Client: A phenylalanine sits on a strand of my target, an ester cyclase, within reach of a nanobody's loops. What suits the surface around it?

The target is: MELIEVAKSWLKAMNEHDIDKMSSLCWKDAVGDEVAEPPPAEGSEQIATSYRELFTAYPDCAAEILNIFSGQNQVLAEVRWAGTNKGDFRGTPATGKFVDIRIAYIFKVDEKKISRITEYYDAATLARQIGLSP

The starting nanobody is: EVQLVESGGGLVQAGGSLRLSCAASGSTLSDFYTRWYRQAPGKQRELVASIFSSGTADYVDSVKGRFTISRDNAENTLYLQMNSLKPEDTAVYYCWDVDPSRGGAEYWGQGTQVTVSS

Modelled complex:
């Protein structure tokens, strides 16, 4: 139960676009592993930078928890993540397109703080939705 | 054209309650999520609550447990039930929606004033 509440708090902070709160829930050396976009972010400051860039490019983005469960120091949250690509992102000009994808987040929680966030999503679906492929 | 019209604001004593409404016309509320914001005098507009089309809701810490956001899809209306009101809740309250079919076009209401006296 306590593990799930840490993950929920992080996702809530993400929906508020509250970088400081998101960082406060992580260990300083936490790893952010966006599997579709290697290499992993090393440390809470790199994670914060990544989300600052994301929120600038998708100022309306949010994630709705669809399924959440825990085990063995980890929490899996399956979410609906949606937002509009209103800013340049990762070297690609803004497209104005709406993105609506499924993301699986895996949070590793040690002593009530996050030590790793791994996220999976279908990059081909994302590319089609933002207009980078047919 | 989509229009959002807030109502239900007014003057209320601390500890009291108000229910705000936001009626959408010209189109329906988003099939993803919508929000209430507020702006106190001399402050920047701040998020208060969000609700997804599924009914799942989120709140900022300062209002959690006191405010309840809801939506009635049949009435095309967003609500904010505000209980245990405090003077620091005094603000103009705005509803916000986004239209994904129009490149994420954002729509704001004109606002409704809430004043909480001690």
């Amino acid at each position: 139960m306590e593990l799930i509440e840490v993950a929920k708090s992080w996702l809530k902070a993400m929906n508020e676009h509250d970088i400081d709160k998101m960082s406060s829930l992580c260990w300083k050396d936490a790893v952010g592993d966006e599997v579709a976009e290697p290499p992993p972010a090393e440390g809470s400051e790199q994670i914060a930078t990544s989300y600052r860039e994301l929120f600038t490019a998708y100022p309306d983005c949010a994630a709705e928890i669809l399924n959440i469960f825990s085990g063995q120091n980890q929490v899996l949250a399956e979410v609906r993540w949606a937002g509009t690509n209103k800013g340049d992102f990762r070297g690609t000009p803004a497209t104005g397109k709406f993105v609506d994808i499924r993301i699986a987040y895996i949070f590793k929680v040690d002593e009530k703080k996050i030590s790793r966030i791994t996220e999976y999503y279908d990059a081909a679906t994302l590319a089609r939705q933002i207009g980078l492929s047919p | 054209e989509v229009q959002l019209v807030e109502s239900g604001g007014g003057l209320v004593q601390a500890g009291g309650s108000l229910r705000l409404s936001c009626a959408a016309s010209g189109s329906t509320l988003s099939d993803f999520y919508t929000r209430w914001y507020r702006q106190a005098p001399g402050k920047q507009r701040e998020l208060v609550a969000s609700i997804f089309s599924s009914g799942t809701a989120d709140y900022v810490d300062s209002v959690k447990g006191r405010f309840t956001i809801s939506r009635d899809n049949a009435e095309n209306t967003l609500y904010l039930q505000m209980n245990s009101l405090k003077p620091e809740d005094t603000a103009v309250y705005y509803c916000w929606d986004v239209d994904p079919s129009r490149g994420g076009a954002e729509y704001w209401g004109q606002g409704t004033q809430v004043t909480v006296s001690s």

Consultant: All structures and binding effects here are computed estimates, unconfirmed by experiment. Numbering runs sequentially along each chain, not by an antibody scheme. That phenylalanine is the target's Phe98. Its site also includes Ala62, Glu64, Arg80 and Ala82 on strands, Asp60 and Lys86 in loops, and helical Lys12, Asn15 and Glu16.

Client: The binder's CDR1 Tyr33 hydrogen-bonds to the target's Asp60 backbone and touches Ala62. In CDR2, Phe52 covers target residues 62 to 64, and Thr56 bonds to Glu64. What do Tyr33Ile, Phe52Trp and Thr56Ile do together?

Consultant: Predicted binding weakens, and no reliable pose emerges. Lost hydroxyls or the bulkier ring could be responsible.

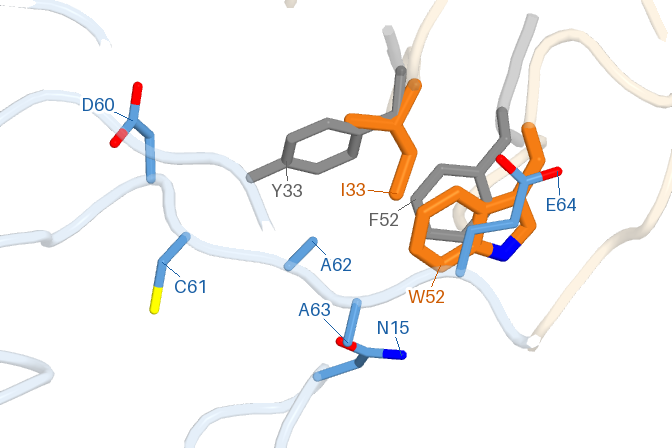
Phe52Trp and Tyr33Ile near the target's Asp60, Ala62 and Glu64, with old side chains gray, new ones orange and target residues blue. The close-ups each come from a single predicted structure, whose polar contacts are dashed; the discussion ignores those that don't recur across predictions.

Client: CDR2 Tyr59 bonds through its backbone to the target's Lys12. How does Tyr59Glu rate?

Consultant: Positive for predicted affinity, so this mutant becomes the current lead. The backbone bond stays. The binder's Asp58 gains a salt bridge to Lys12, though it nears the like-charged Glu16, and Thr56 leaves Glu64. Extra negative charge may suit the lysine.

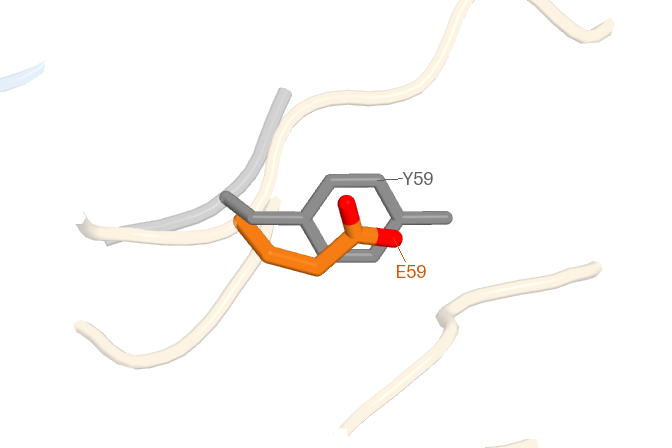
Tyr59Glu, with no target residue close enough to draw.

Client: With that Asp58 against the target's Lys12 and near Glu16, would Asp58Glu grip more firmly?

Consultant: Yes, in the model, and it is carried forward. Glu58 hydrogen-bonds to the target's Asn15. Its extra carbon probably moves the charge clear of Glu16.

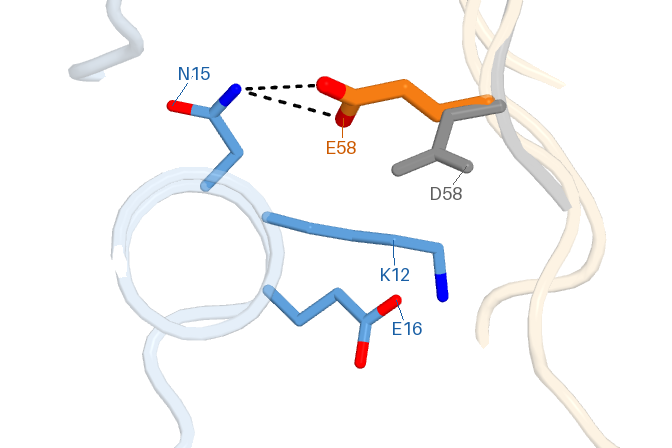
Asp58Glu with the target's Lys12, Asn15 and Glu16.

Client: CDR1 Phe32 rests on the target's Ala62, Arg80 and Ala82, and CDR3 Glu106 pairs with Lys86. What follows from Phe32Asp plus Glu106Trp?

Consultant: Much weaker predicted binding, with no dependable pose. Placing a charge against alanines is plausibly costly, but the salt bridge goes too.

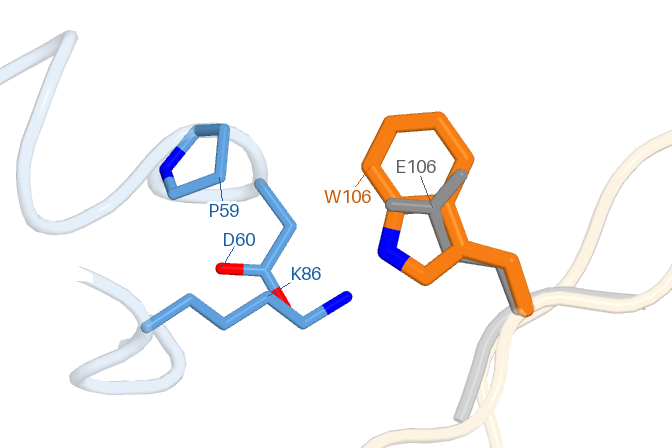
Glu106Trp overlaid on the earlier pose, near the target's Asp60 and Lys86.

Client: CDR2 Ser53 grazes the target's Arg80, and CDR3 Val98 grazes Asp60. Your rating for Ser53Ala with Val98Leu?

Consultant: Most likely null for computed affinity, so the current lead stands. Ala53 makes no lasting contact, Leu98 only brushes the target's Asp60 and Phe98, and the binder's Trp96 leaves Asp60. Such marginal contacts probably count for little.

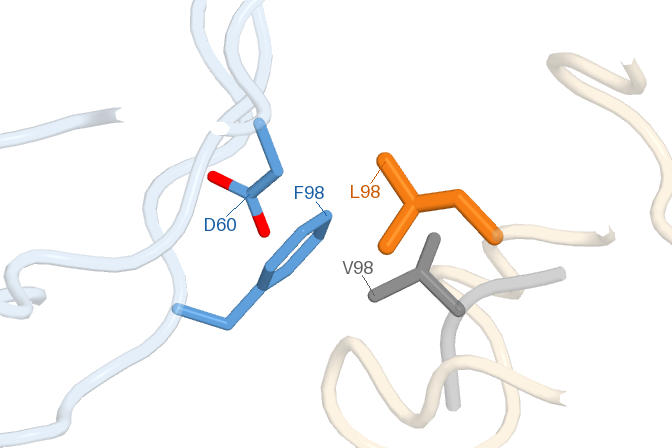
Val98Leu beside the target's Asp60 and Phe98.

Client: CDR3 Pro100 lies against the target's Phe98. Would Pro100Met hold tighter?

Consultant: No, predicted binding is about the same, and proline stays. Methionine meets the same ring, apparently swapping one adequate nonpolar contact for another.

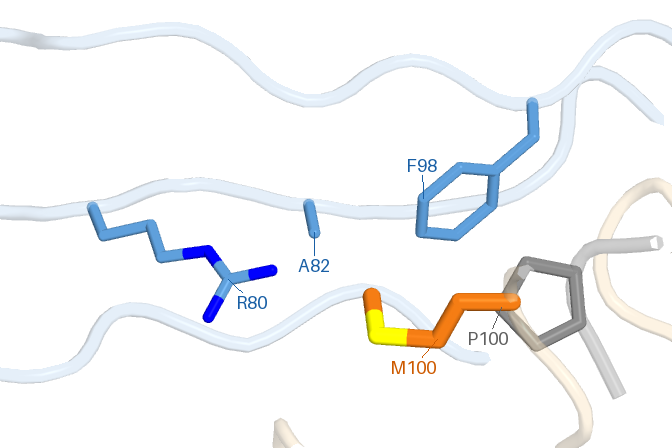
Pro100Met with the target's Arg80, Ala82 and Phe98.

Client: What about Phe32Leu with Glu59Gln, changing the binder's ring on the alanine patch and its backbone link to Lys12?

Consultant: Predicted binding falls sharply. Leu32 touches the target's Arg80, Ala82 and Phe98 but misses Ala62. Gln59 keeps its bond, while the binder's Arg35 loses Asn15 and its Asp61 approaches the like-charged Glu16. Either the missing ring or the missing charge could matter.

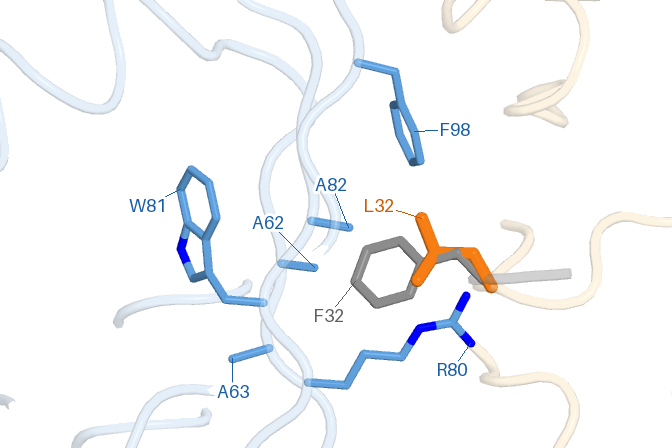
Phe32Leu among the target's Ala62, Arg80, Ala82 and Phe98.

Client: The binder's Tyr33, Arg35 and Ser54 bond to the target's Asp60 backbone, Asn15 backbone and Glu64, respectively. Rate Tyr33His, Arg35Ser and Ser54Trp together.

Consultant: Strongly negative in the prediction, with no convincing pose. Serine probably cannot span arginine's distance, and tryptophan may crowd Glu64, but neither effect is isolated.

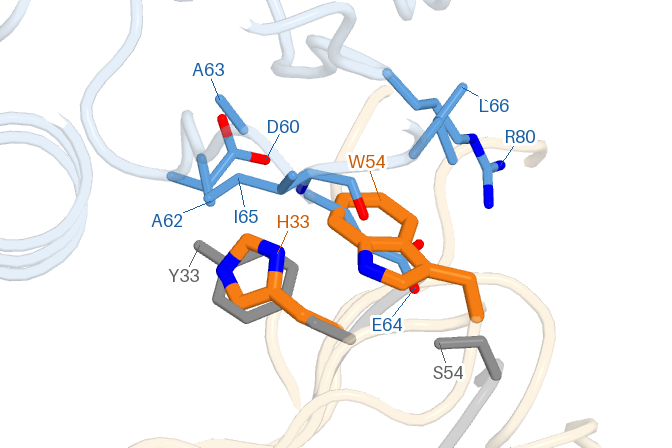
Ser54Trp and Tyr33His overlaid on the earlier pose, near the target's Asp60, Ala62 and Glu64.

Client: The binder's Phe32, Tyr33 and Phe52 all touch the target's Ala62. Would Phe32Gln, Tyr33Thr and Phe52Arg strengthen the hold?

Consultant: No, it is expected to be far looser, and the pose is uncertain. Three polar replacements probably cover that nonpolar spot poorly.

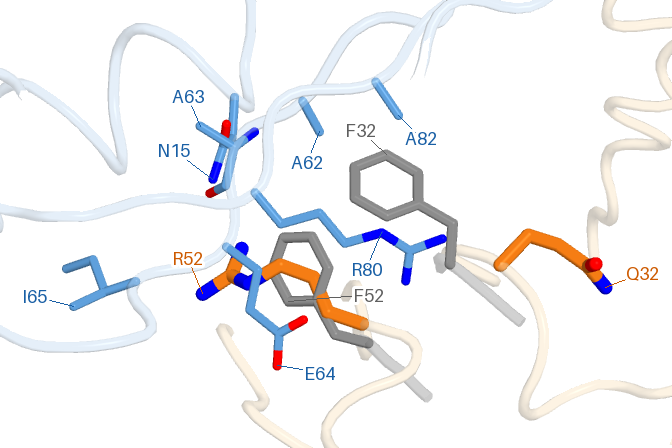
Phe52Arg and Phe32Gln overlaid on the earlier pose, near the target's Ala62, Glu64 and Arg80.

Client: What comes of Tyr33Leu with Glu106Gln, given their bonds to the target's Asp60 backbone and Lys86?

Consultant: Predicted binding strengthens, making this the current lead. Leu33 only skims Ala62, and the binder's Trp96 leaves Asp60. Gln106 trades the salt bridge for a hydrogen bond to Asp60. A neutral amide may suit that acidic neighbor better, though the mutations share the credit.

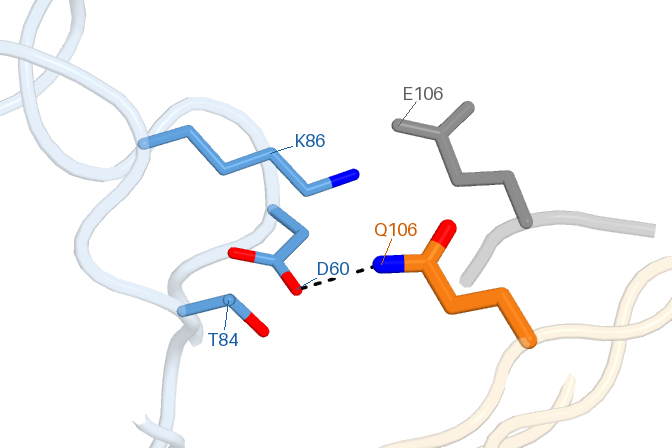
Glu106Gln with the target's Asp60, Thr84 and Lys86.

Client: The binder's Thr56 now has no lasting target contact. How does Thr56Ser rate?

Consultant: Null, by prediction, and it is not adopted. Serine makes no stable contact either, so the methyl seems dispensable.

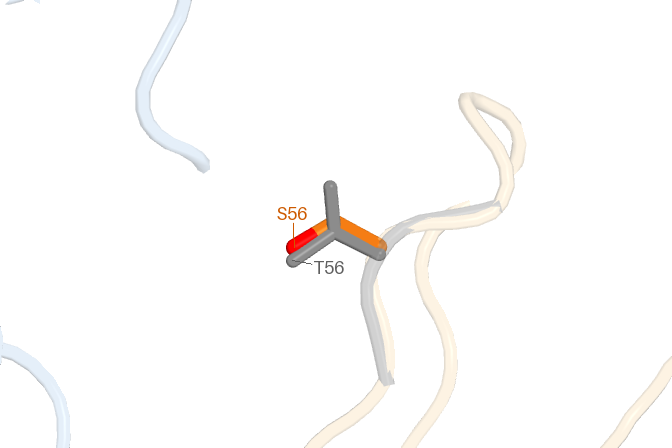
Thr56Ser, with no target residue near enough to show.

Client: CDR3 Gly103 just brushes the target's Phe98. Would Gly103Ile bind more firmly?

Consultant: No, far less firmly in the model. Ile103 meets the target's Lys97 and the binder's Trp96 regains Asp60, but its Asp31 loses a salt bridge to Arg80. The loop may need glycine's small size or flexibility.

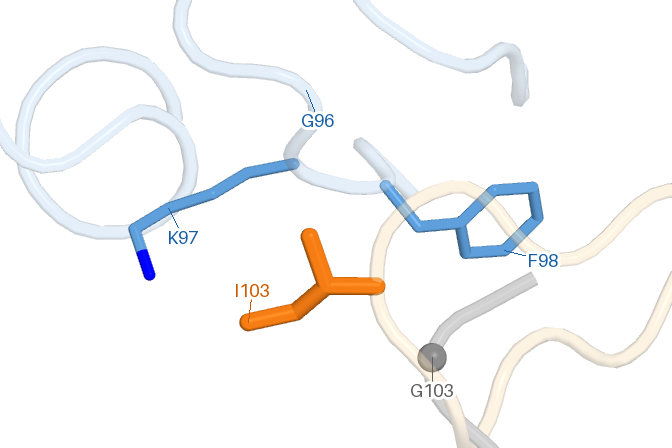
Gly103Ile near the target's Gly96, Lys97 and Phe98.

Client: The binder's Leu33 skims the target's Ala62, and Pro100 contacts Phe98. What do Leu33Asn and Pro100Leu do?

Consultant: Computed binding drops steeply. Both contacts persist, but the binder's Arg35 switches from the Asn15 backbone to that of Asp60, and Glu58 comes off Lys12. Losing the helix contacts may explain it, though which mutation is responsible is unclear.

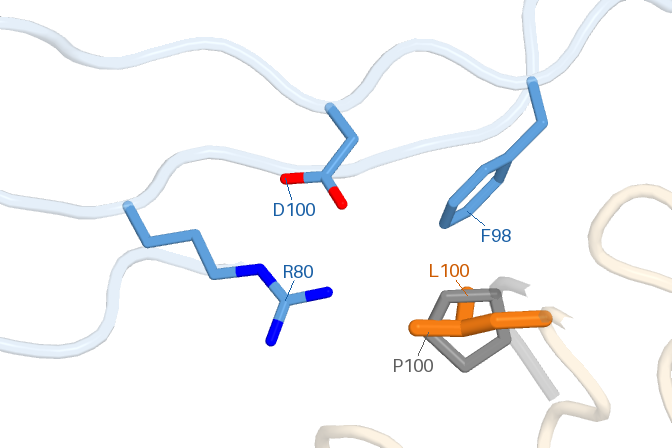
Pro100Leu with the target's Arg80, Phe98 and Asp100.

Client: Rate Phe32Met alone, where the binder's ring covers Ala62, Arg80 and Ala82.

Consultant: Strongly negative for predicted affinity. Methionine keeps the target's Arg80 and Ala82 but misses Ala62, and the binder's Asp31 loses its salt bridge. Being hydrophobic seems insufficient without a broad, flat ring.

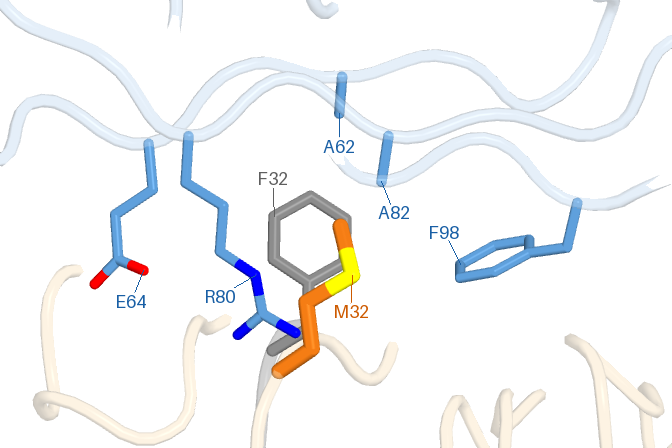
Phe32Met among the target's Ala62, Arg80 and Ala82.

Client: Besides Phe32 on that patch, the binder's Ser53 now grazes Glu64, and Gly103 grazes Phe98. Would Phe32Pro, Ser53Lys and Gly103Ser hold tighter?

Consultant: No, the predicted hold is much weaker. Pro32 touches the target's Arg80, Ala82 and Phe98 but not Ala62, Lys53 finds no regular partner, and Ser103 brushes Gly96. The binder's Asp31 and Gln106 lose hydrogen bonds, and Glu58 shifts from Lys12 onto Asn15, suggesting a widely disturbed fit.

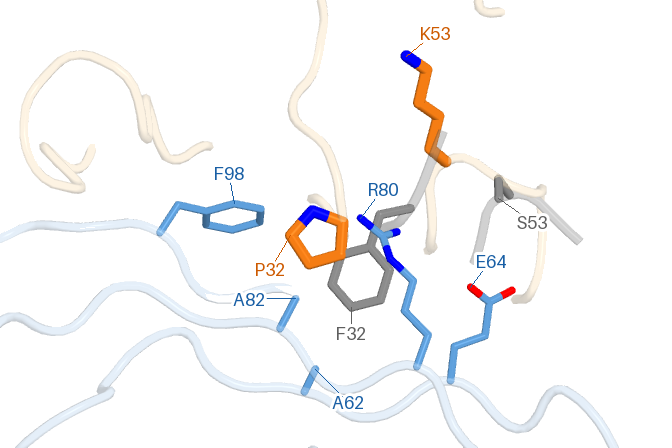
Phe32Pro and Ser53Lys near the target's Ala62, Glu64 and Arg80.

Client: And Phe32Pro by itself, on the same three target residues?

Consultant: Predicted binding is again far weaker, so this mutation suffices for a large loss. Proline reaches only the target's Ala82 and Phe98. The binder's Thr56 regains Glu64, but Asp31, Glu58 and Gln106 lose contacts. Proline probably underfills the patch and may distort CDR1.

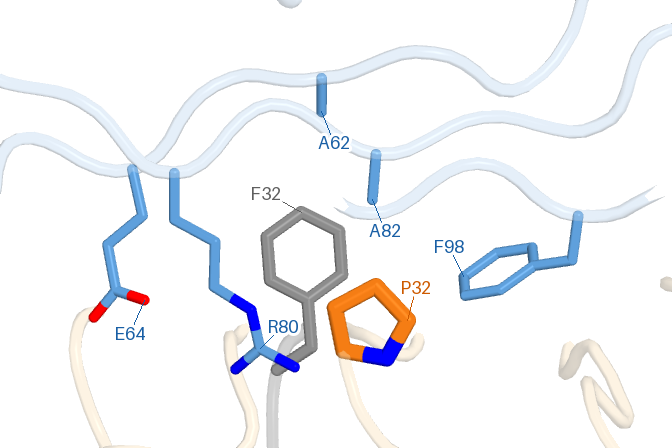
Phe32Pro alone, with the target's Ala62, Arg80, Ala82 and Phe98.

Client: The binder's Glu58 touches the target's Lys12 and bonds to Asn15, while Ser53 and Gly103 make only glancing contacts. Rate Ser53Leu, Glu58Lys and Gly103Glu.

Consultant: Heavily negative as modelled, with no trustworthy pose. Lys58 may repel the target's Lys12, although losing the glycine could also contribute.

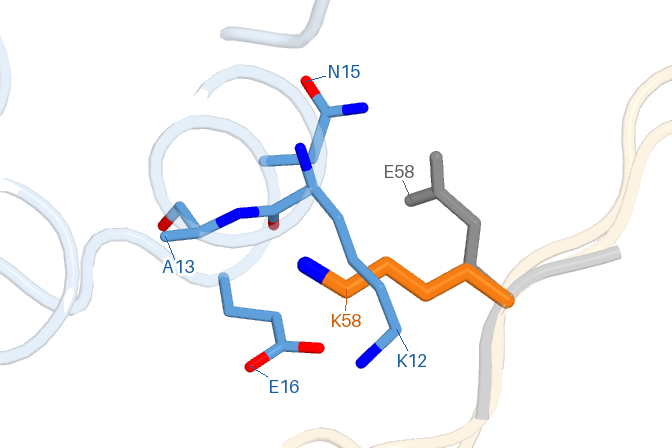
Glu58Lys overlaid on the earlier pose, by the target's Lys12, Asn15 and Glu16.

Client: The binder's Thr34 and Thr56 lack stable contacts, and its Val98 now grazes the target's Phe98. Would Thr34Asn, Thr56Ser and Val98Ile grip more firmly?

Consultant: Yes, by prediction, and all three are kept. Ile98 settles against the target's ring, while Asn34 and Ser56 make no lasting contact. Isoleucine's extra carbon is a plausible cause, since Thr56Ser alone changes little, but an indirect effect of Asn34 remains possible.

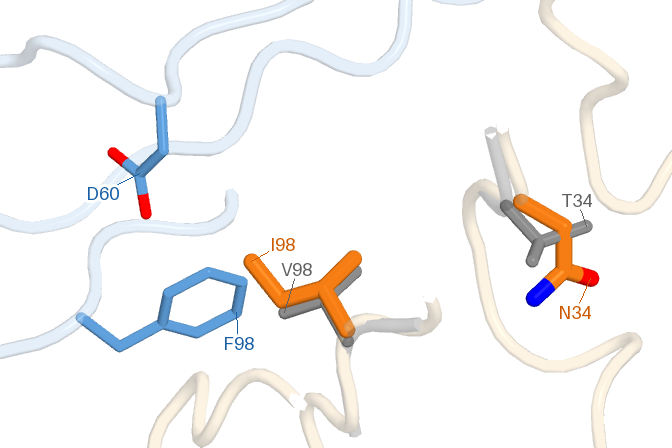
Val98Ile and Thr34Asn, with the target's Asp60 and Phe98.

Client: Which design is best overall?

Consultant: That mutant, which combines Tyr33Leu, Thr34Asn, Thr56Ser, Asp58Glu, Tyr59Glu, Val98Ile and Glu106Gln. Its predicted binding is far better than the starting nanobody's, with a confidently modelled interface.

Its sequence is: EVQLVESGGGLVQAGGSLRLSCAASGSTLSDFLNRWYRQAPGKQRELVASIFSSGSAEEVDSVKGRFTISRDNAENTLYLQMNSLKPEDTAVYYCWDIDPSRGGAQYWGQGTQVTVSS

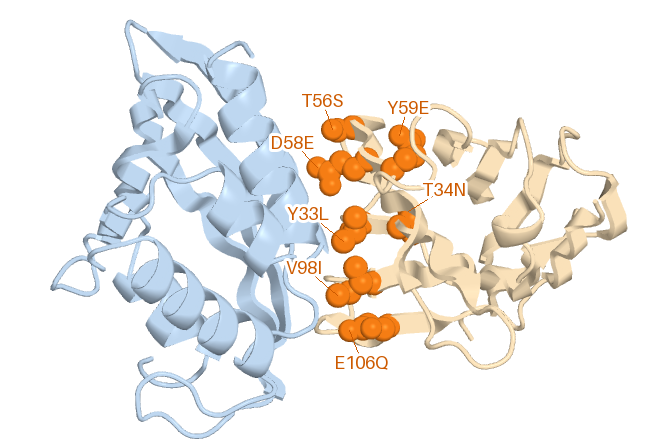
The final complex, with the target pale blue, the binder pale orange and side chains that differ from the start as orange spheres.

Client: So what does this target want from a binder?

Consultant: The predictions favor phenylalanine at binder position 32, covering the target's Ala62, Arg80 and Ala82. Methionine and proline each do much worse there on their own. The binder's Phe52 lines the neighboring strand, though it is never changed alone. The target's Phe98 takes nonpolar partners, such as isoleucine at binder position 98 and proline or methionine at 100.

Around these, the predictions favor glutamates at binder positions 58 and 59, facing the target's Lys12 and Asn15. The best design also has Arg35 bonding to the Asn15 backbone, Asp61 pairing with Lys12, serines 53 and 54 bonding to Glu64, and Gln106 bonding to Asp60. They argue against removing the ring at binder position 32, adding bulk at Gly103 and, less certainly, placing a positive charge opposite the target's Lys12.